Mutations in a minibinder against a DJ-1/PfpI domain-containing protein

The site on this DJ-1/PfpI domain-containing protein posed a problem of mixed chemistry. Its helices and loops set leucine, isoleucine and phenylalanine side chains among acidic residues and arginines, so a binder had to cover nonpolar surface while accommodating nearby charges. All structures and binding outcomes described here were computed, not measured.

Target sequence: MGLESKTVAIIAADEFEDIELEFPLLRLSEEGADILLVPVEGGLHTRPFCESKPVTGRFGTPMPPMVMEEGNRYESRTLEELKLDEIDCILIPGGFSPDQLRVNSDVIKLVSKAHKQGKLIAAICHGPQLLIEADIVDGRKVTSYEAVKTDLINAGGEYVDEPMVKDGNILTSRVPDDLPQFCQEIAEALSE

Starting binder, 64 residues: MISREKVKELAIKMFINRLSVGTKILIKKLNSEEYGTPEKKKEVIEEFIEDVEQSILLLKMEGV

Predicted complex (target, then binder):
Amino acid sequence: MGLESKTVAIIAADEFEDIELEFPLLRLSEEGADILLVPVEGGLHTRPFCESKPVTGRFGTPMPPMVMEEGNRYESRTLEELKLDEIDCILIPGGFSPDQLRVNSDVIKLVSKAHKQGKLIAAICHGPQLLIEADIVDGRKVTSYEAVKTDLINAGGEYVDEPMVKDGNILTSRVPDDLPQFCQEIAEALSE
Amino acid sequence: MISREKVKELAIKMFINRLSVGTKILIKKLNSEEYGTPEKKKEVIEEFIEDVEQSILLLKMEGV
Repeated sequence: MGLESKTVAIIAADEFEDIELEFPLLRLSEEGADILLVPVEGGLHTRPFCESKPVTGRFGTPMPPMVMEEGNRYESRTLEELKLDEIDCILIPGGFSPDQLRVNSDVIKLVSKAHKQGKLIAAICHGPQLLIEADIVDGRKVTSYEAVKTDLINAGGEYVDEPMVKDGNILTSRVPDDLPQFCQEIAEALSE
Repeated sequence: MISREKVKELAIKMFINRLSVGTKILIKKLNSEEYGTPEKKKEVIEEFIEDVEQSILLLKMEGV
């Protein structure tokens, strides 16, 4: 599957779910996509046992996690440097990161504008919290980590307990075990 | 674009790095006053176990 002309922005703050960044980075790079890593600093300093820089996952994975060797790599962007016309997909890992991202008005405006422009919005685990905050779930089939279910329903979403749920340009998944299906659907949606 | 073999190689490197970092975090927390009670030490160990299980899951999903 060829994604050589496609760009995916992975947006995360501190305490993101490590594998939910790591797996898509590898999988989508394998499909040929360009990956932009967008660490969002600030918010809670709730990690007394992690280094303060760079943005770091729940289990200590830094952002960027590892320099990929010859043949492929990613680029980093600040939120301010990110331009919607250069990306085809926003990918939102879970963990504690979405709780911090959802109070950042610039992040929420980006997600809302990306949705209105028809960019793919892919969120897994707690990542759907951003979709609630951006007010883009009303009337849509969505899924999430179990703890976000009631929030999605109260926001007007139709909760579907499946590994991967796509409705229009919104794609959601629940837990790390769903990552293969999550990334496969991202690749399929972007290959059109 | 990276090859399937390169993906497996990177997954192994990520696993090794994550295990190293996770061990350092575990030791640091277990030696802190914040996690000084038996109940809190149990929580720290359970977090570490979750970390390792997730790291193994990455390898399995990549076919390592």

The binder faced the target with two helices and adjoining loops. Every mutation was made in the binder, and each trial was compared with the parent sequence, the best design up to that point.

Trial 1. The mutation p.Asn17Leu replaced a helix 1 residue that only grazed target Met66. It was predicted to impair binding severely and was discarded. The leucine made marginal contact with target Pro62 and Val67, while binder Arg18 lost its packing against target Phe59. The added hydrophobic group apparently found little to cover and may have disturbed its neighbor.

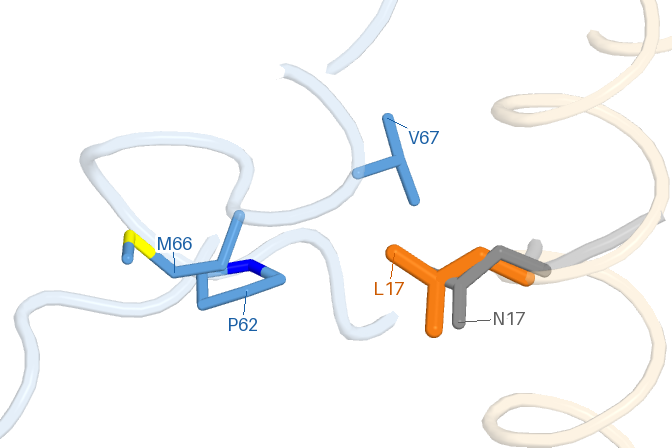
The p.Asn17Leu site with target Pro62, Met66 and Val67, showing the old side chain in gray, the new one in orange and target residues in blue. In every panel, a dashed line is a polar contact in that particular model; the text follows the consensus of the predictions, so the two can differ.

Trial 2. This variant combined p.Met1Ile, p.Val7Ala, p.Asn17Leu and p.Glu50Leu. Met1, in the N-terminal loop, had rested on target Glu4 and Gly32, and Val7, in helix 1, on target Leu26 and Glu30. Asn17 had brushed target Met66, while Glu50, in helix 2, had paired with target Arg58 and lain against Phe59. The variant came out far behind in the prediction and was dropped. No reliable pose emerged, although the leucine at 17, already unfavorable alone, was a plausible contributor.

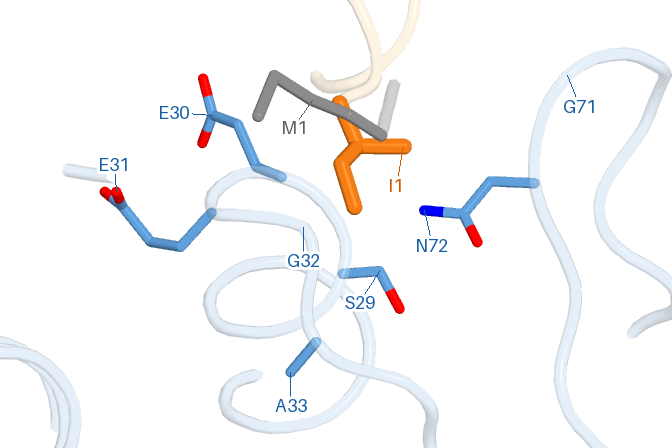
The p.Met1Ile site, overlaid on the parent's pose, with target residues including Ser29, Glu30 and Gly32.

Trial 3. The mutation p.Met1Ser shortened the terminal side chain that lay against target Glu4 and Gly32. It was expected to enhance affinity, and the variant became the parent sequence. Ser1 only skimmed target Glu4, Ser29 through Gly32, and Arg73, but binder Ile2 gained a backbone-to-backbone hydrogen bond with target Ser29. A small polar residue probably let the main chain settle against this largely polar patch.

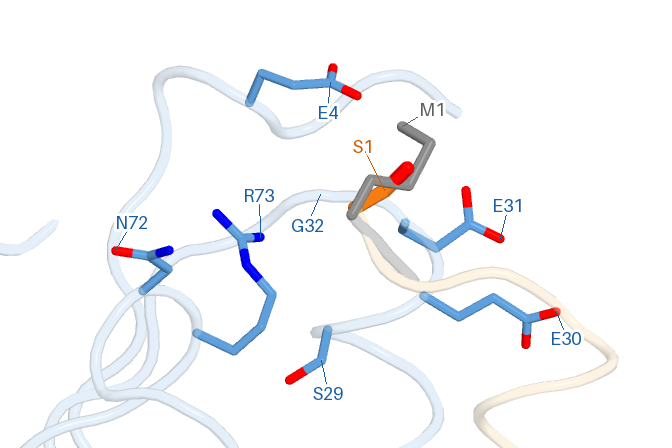
The p.Met1Ser site with target residues including Glu4, Ser29, Gly32 and Arg73.

Trial 4. The mutations p.Ser1Thr, p.Lys6Asn, p.Gln54Phe and p.Leu57Tyr were made together. Ser1 had lightly touched the patch around target Ser29, and Lys6, in helix 1, had formed a salt bridge with target Glu69. In helix 2, Gln54 had hydrogen-bonded to target Glu17 and the Ile19 backbone, and Leu57 had contacted target Ile19 and Pro176. The set was computed to be highly unfavorable and was not kept. Its placement on the target was uncertain. Phenylalanine could not make the glutamine's hydrogen bonds, and two new rings may have crowded target Ile19, but no cause was isolated.

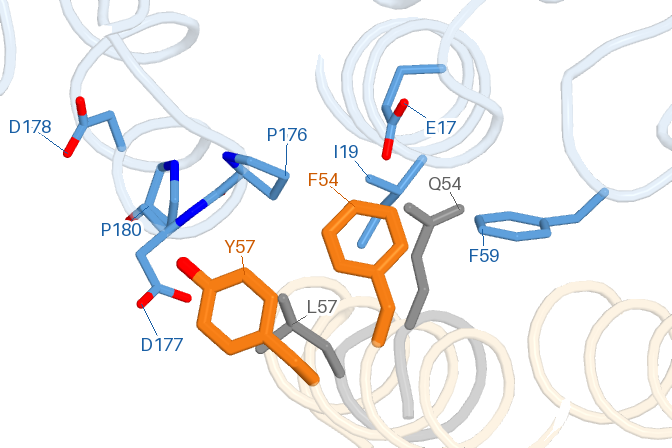
The p.Gln54Phe and p.Leu57Tyr sites, overlaid on the parent's pose, with target residues including Glu17, Ile19, Phe59 and Pro176.

Trial 5. Helix 1 received p.Val7Tyr, p.Leu10Phe and p.Lys29Phe, and helix 2 received p.Leu58Ile. Val7 and Leu10 had both touched target Leu26, Lys29 had lain on target Phe49, and Leu58 had met target Ile19 and Phe23. A large reduction in affinity was expected, so the parent sequence stood. The variant could not be positioned with confidence. Two aromatic residues beside target Leu26 may have been too bulky, though the other mutations could also have contributed.

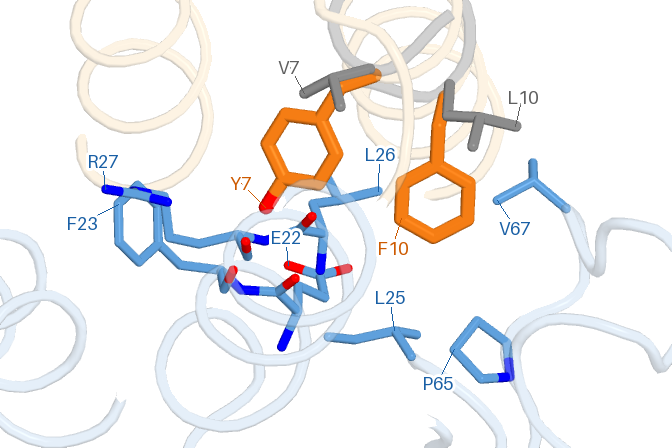
The p.Leu10Phe and p.Val7Tyr sites, overlaid on the parent's pose, with target residues including Phe23, Leu26 and Val67.

Trial 6. With p.Glu50Asp, a shorter acid replaced the one that paired with target Arg58, packed against Phe59 and sat near the like-charged Glu17. Predicted binding was essentially unchanged, and Glu50 was retained. The aspartate scarcely reached target Arg58 or Phe59, but binder Glu47 formed a salt bridge with that arginine, possibly compensating.

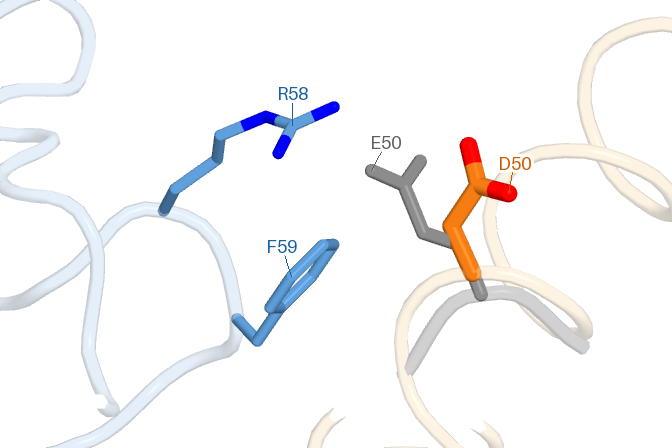
The p.Glu50Asp site with target Arg58 and Phe59.

Trial 7. The mutations p.Asp51Asn and p.Met61Leu both lay in helix 2. Asp51 had contacted target Phe59, and Met61 a hydrophobic cluster of target Ile19, Phe23, Leu179 and Pro180. The pair was predicted to improve binding and was carried forward. Asn51 stayed on the phenylalanine, Leu61 kept all of the cluster except Ile19, and binder Glu62 no longer sat close to target Glu30. Removing a charge from an aromatic contact could have helped, as could the less flexible leucine; the two were not tested separately.

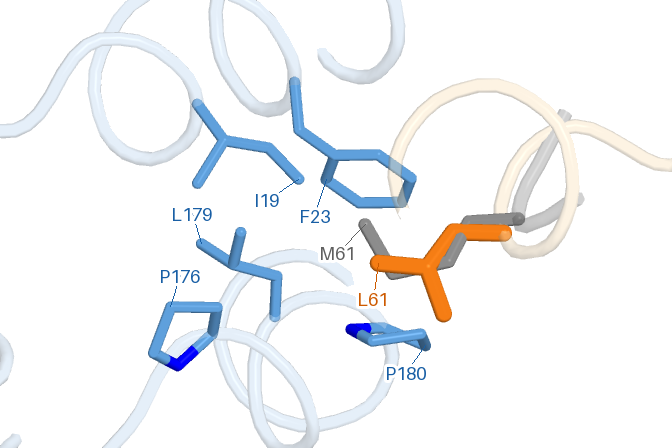
The p.Met61Leu site with target Ile19, Phe23, Pro176, Leu179 and Pro180.

Trial 8. In helix 1, p.Arg4Tyr replaced a salt-bridge partner of target Glu30, and p.Leu10Ile altered a contact with target Leu26. The prediction put this variant far behind, and it was set aside. Tyr4 touched target Glu30 without pairing with its charge, and binder Ile2 lost contact with that glutamate. Ile10 kept target Leu26 and added Val67 and Met68. The lost ion pair, or the poorer fit of a β-branched residue in a helix, may have outweighed the extra packing.

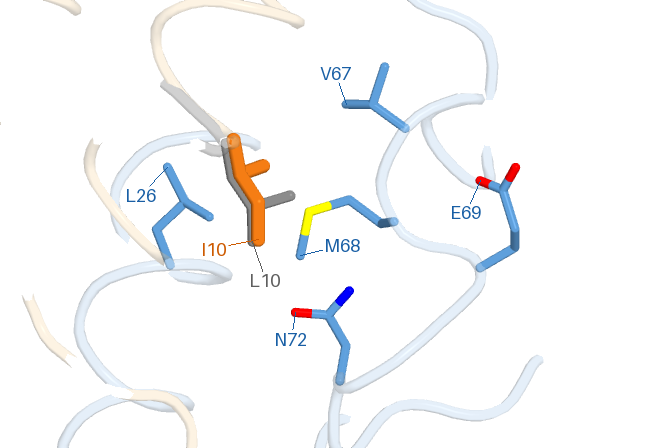
The p.Leu10Ile site with target residues including Leu26, Val67 and Met68.

Trial 9. The mutation p.Ile2Leu changed a loop residue that contacted target Ser29 and Glu30 and shared a backbone hydrogen bond with the serine. It was computed to be about neutral and was not adopted. Leu2 preserved the bond and traded target Glu30 for Arg73, apparently an even exchange.

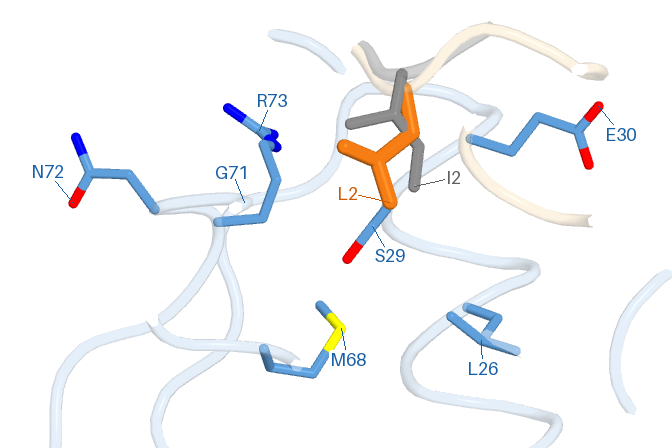
The p.Ile2Leu site with target residues including Ser29, Glu30 and Arg73.

Trial 10. This variant carried p.Arg4Ala, p.Val7Phe and p.Met14Val in helix 1, plus p.Glu34Ile in a loop. Arg4 had paired with target Glu30, Val7 had touched target Leu26 and Glu30, and Met14 had spanned target Glu22, Leu26, Pro65 and Val67. Glu34 had rested on target Pro48. The combination was predicted to impair binding greatly and was rejected. Phe7 and Ile34 kept their predecessors' contacts, but Ala4 could form no salt bridge, Val14 reached only target Glu22, and binder Ile2 lost its backbone bond to target Ser29. Shortening the side chains at 4 and 14 plausibly loosened this end of the interface.

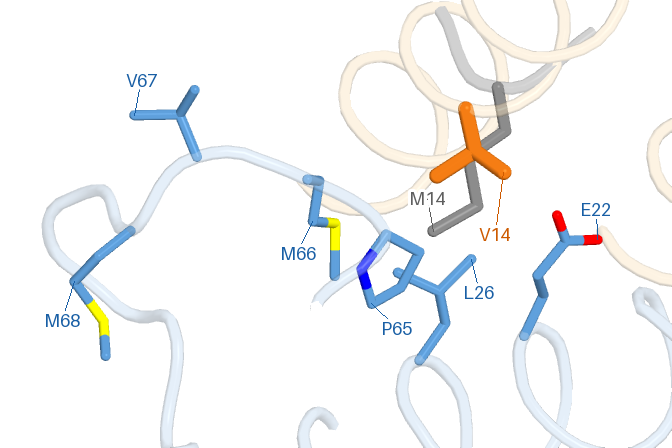
The p.Met14Val site with target residues including Glu22, Leu26, Pro65 and Val67.

Trial 11. Here p.Ile2Leu was joined by p.Phe48Tyr, p.Asn51Met and p.Glu62Ile in helix 2. Ile2 had lain against target Ser29 and Glu30, Asn51 against target Phe59, and Glu62 against target Phe23; Phe48 had no consistent target contact. The variant came out ahead in the prediction and became the parent sequence. Leu2 again reached target Arg73, Tyr48 met target Phe49, Met51 stayed on target Phe59, and Ile62 covered target Phe23 and Leu26. Binder Arg18 also gained a hydrogen bond to target Thr61. Since p.Ile2Leu alone had been neutral, the gain probably arose in helix 2, where the new side chains suited the target's aromatic rings.

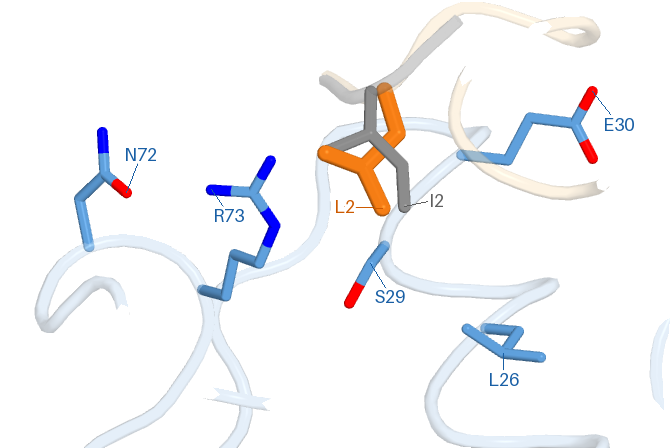
The p.Ile2Leu site with target Leu26, Ser29, Glu30, Asn72 and Arg73.

Trial 12. The mutations were p.Leu2Met, p.Met14Glu, p.Leu26Asn and p.Glu47Tyr. Leu2 had shared the backbone bond with target Ser29. In helix 1, Met14 had contacted target Glu22, Leu26, Val67 and Met68, and binder Leu26 had touched target Phe49. Glu47, in helix 2, had formed salt bridges with target Arg47 and Arg58. The set was expected to reduce affinity and was not retained. Met2 lacked the backbone bond, Glu14 placed a like charge beside target Glu22, and Asn26 made no stable contact. Tyr47 hydrogen-bonded to the backbone of target Arg58 but lost both salt bridges. Any of these changes could have contributed.

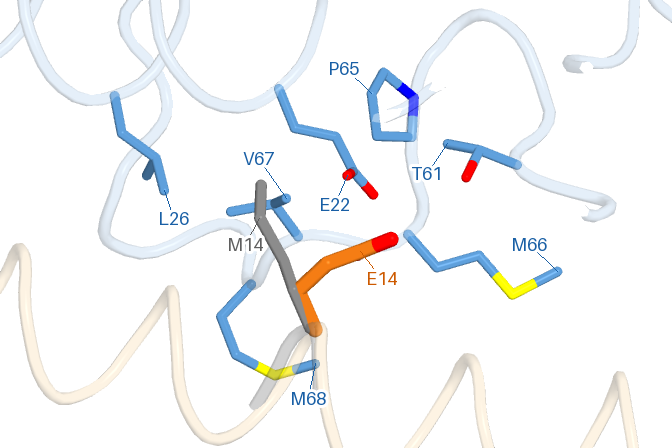
The p.Met14Glu site with target residues including Glu22, Leu26, Val67 and Met68.

Trial 13. The mutations p.Arg18Lys and p.Leu58Met were paired. Arg18, in helix 1, had formed salt bridges with target Asp18 and Glu22, hydrogen-bonded to Thr61 and packed against Phe59. Leu58 had touched target Ile19, Glu22 and Phe23. Expected affinity stayed about the same, as did the parent sequence. Lys18 lost the packing but kept the polar interactions, while Met58 added target Leu26. Conserving the charge at one position and the hydrophobicity at the other seemed sufficient.

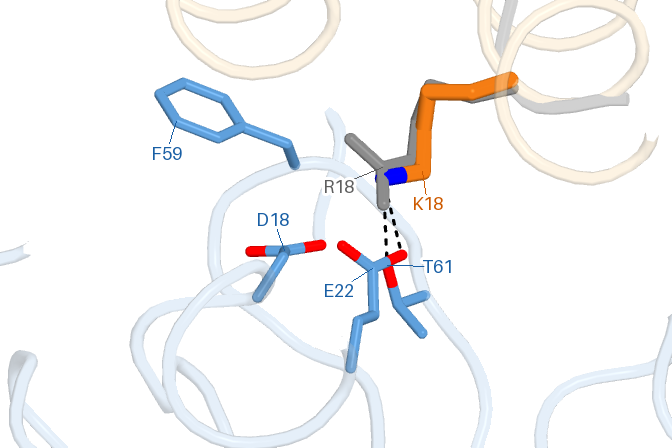
The p.Arg18Lys site with target Asp18, Glu22, Phe59 and Thr61.

Trial 14. The mutation p.Glu50Ile replaced the acid that paired with target Arg58 and lay on Phe59. The prediction placed it roughly level with the parent sequence, which was kept. Ile50 retained only the phenylalanine contact. Together with trial 6, this suggested that the salt bridge was dispensable, perhaps because binder Glu47 also engaged that arginine.

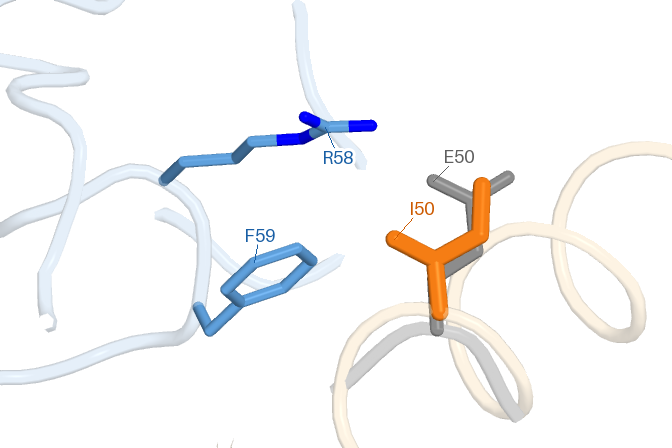
The p.Glu50Ile site with target Arg58 and Phe59.

Trial 15. This variant combined p.Arg18Tyr, p.Glu47Asp, p.Glu50Gln and p.Gln54Asn. Arg18 had paired with target Asp18 and Glu22, Glu47 with target Arg47 and Arg58, and Glu50 with target Arg58. Gln54 had hydrogen-bonded to target Glu17 and the Ile19 backbone. The combination was computed to be strongly unfavorable and was discarded. Tyr18 only rested on target Thr61, Asp47 kept just the Arg47 salt bridge, and Gln50 and Asn54 only touched target Phe59. Target Arg58 thus lost both acidic partners, and the shorter amide at 54 lost both hydrogen bonds. The dismantled polar network probably explained the decline, although no mutation was isolated.

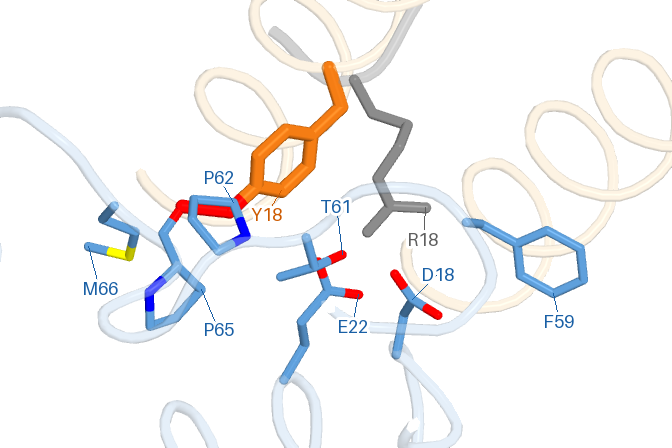
The p.Arg18Tyr site with target residues including Asp18, Glu22, Phe59 and Thr61.

The best design overall came from trial 11. Relative to the start, it carried p.Met1Ser, p.Ile2Leu, p.Phe48Tyr, p.Asp51Met, p.Met61Leu and p.Glu62Ile. It came out far ahead of the starting binder in the prediction, with a confidently modelled interface.

Final binder: SLSREKVKELAIKMFINRLSVGTKILIKKLNSEEYGTPEKKKEVIEEYIEMVEQSILLLKLIGV

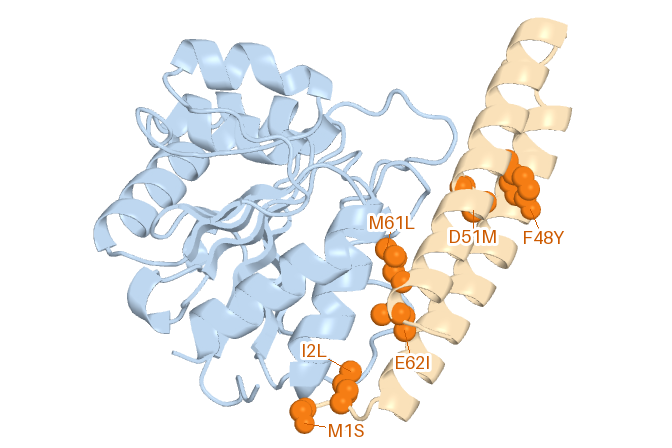
The whole final complex, with the target in pale blue, the binder in pale orange and side chains that differ from the start as orange spheres.

The predictions favored a binder that covered the target's nonpolar patches while keeping a few well-placed polar partners. Aliphatic side chains at binder positions 57, 58, 61 and 62 covered the surface formed by target Ile19, Phe23, Leu26, Leu179 and Pro180, and Leu10 and Met14 approached target Leu26 from the other helix. Binder Tyr48 and Met51 lay on target Phe49 and Phe59. At the N terminus, a small polar first residue was favored, accompanied by a backbone bond from position 2 to target Ser29.

The favored polar arrangement comprised binder Arg4 opposite target Glu30, arginine or lysine at 18 opposite target Asp18 and Glu22, binder Glu47 between target Arg47 and Arg58, and binder Gln54 reaching target Glu17 and the Ile19 backbone. Position 50 tolerated either an acid or isoleucine. The predictions argued against leucine at 17 and, less certainly because these changes came in groups, against aromatic residues at 7, 10, 54 and 57, a short or acidic residue at 14, and removal of the charges at 4, 18 and 47.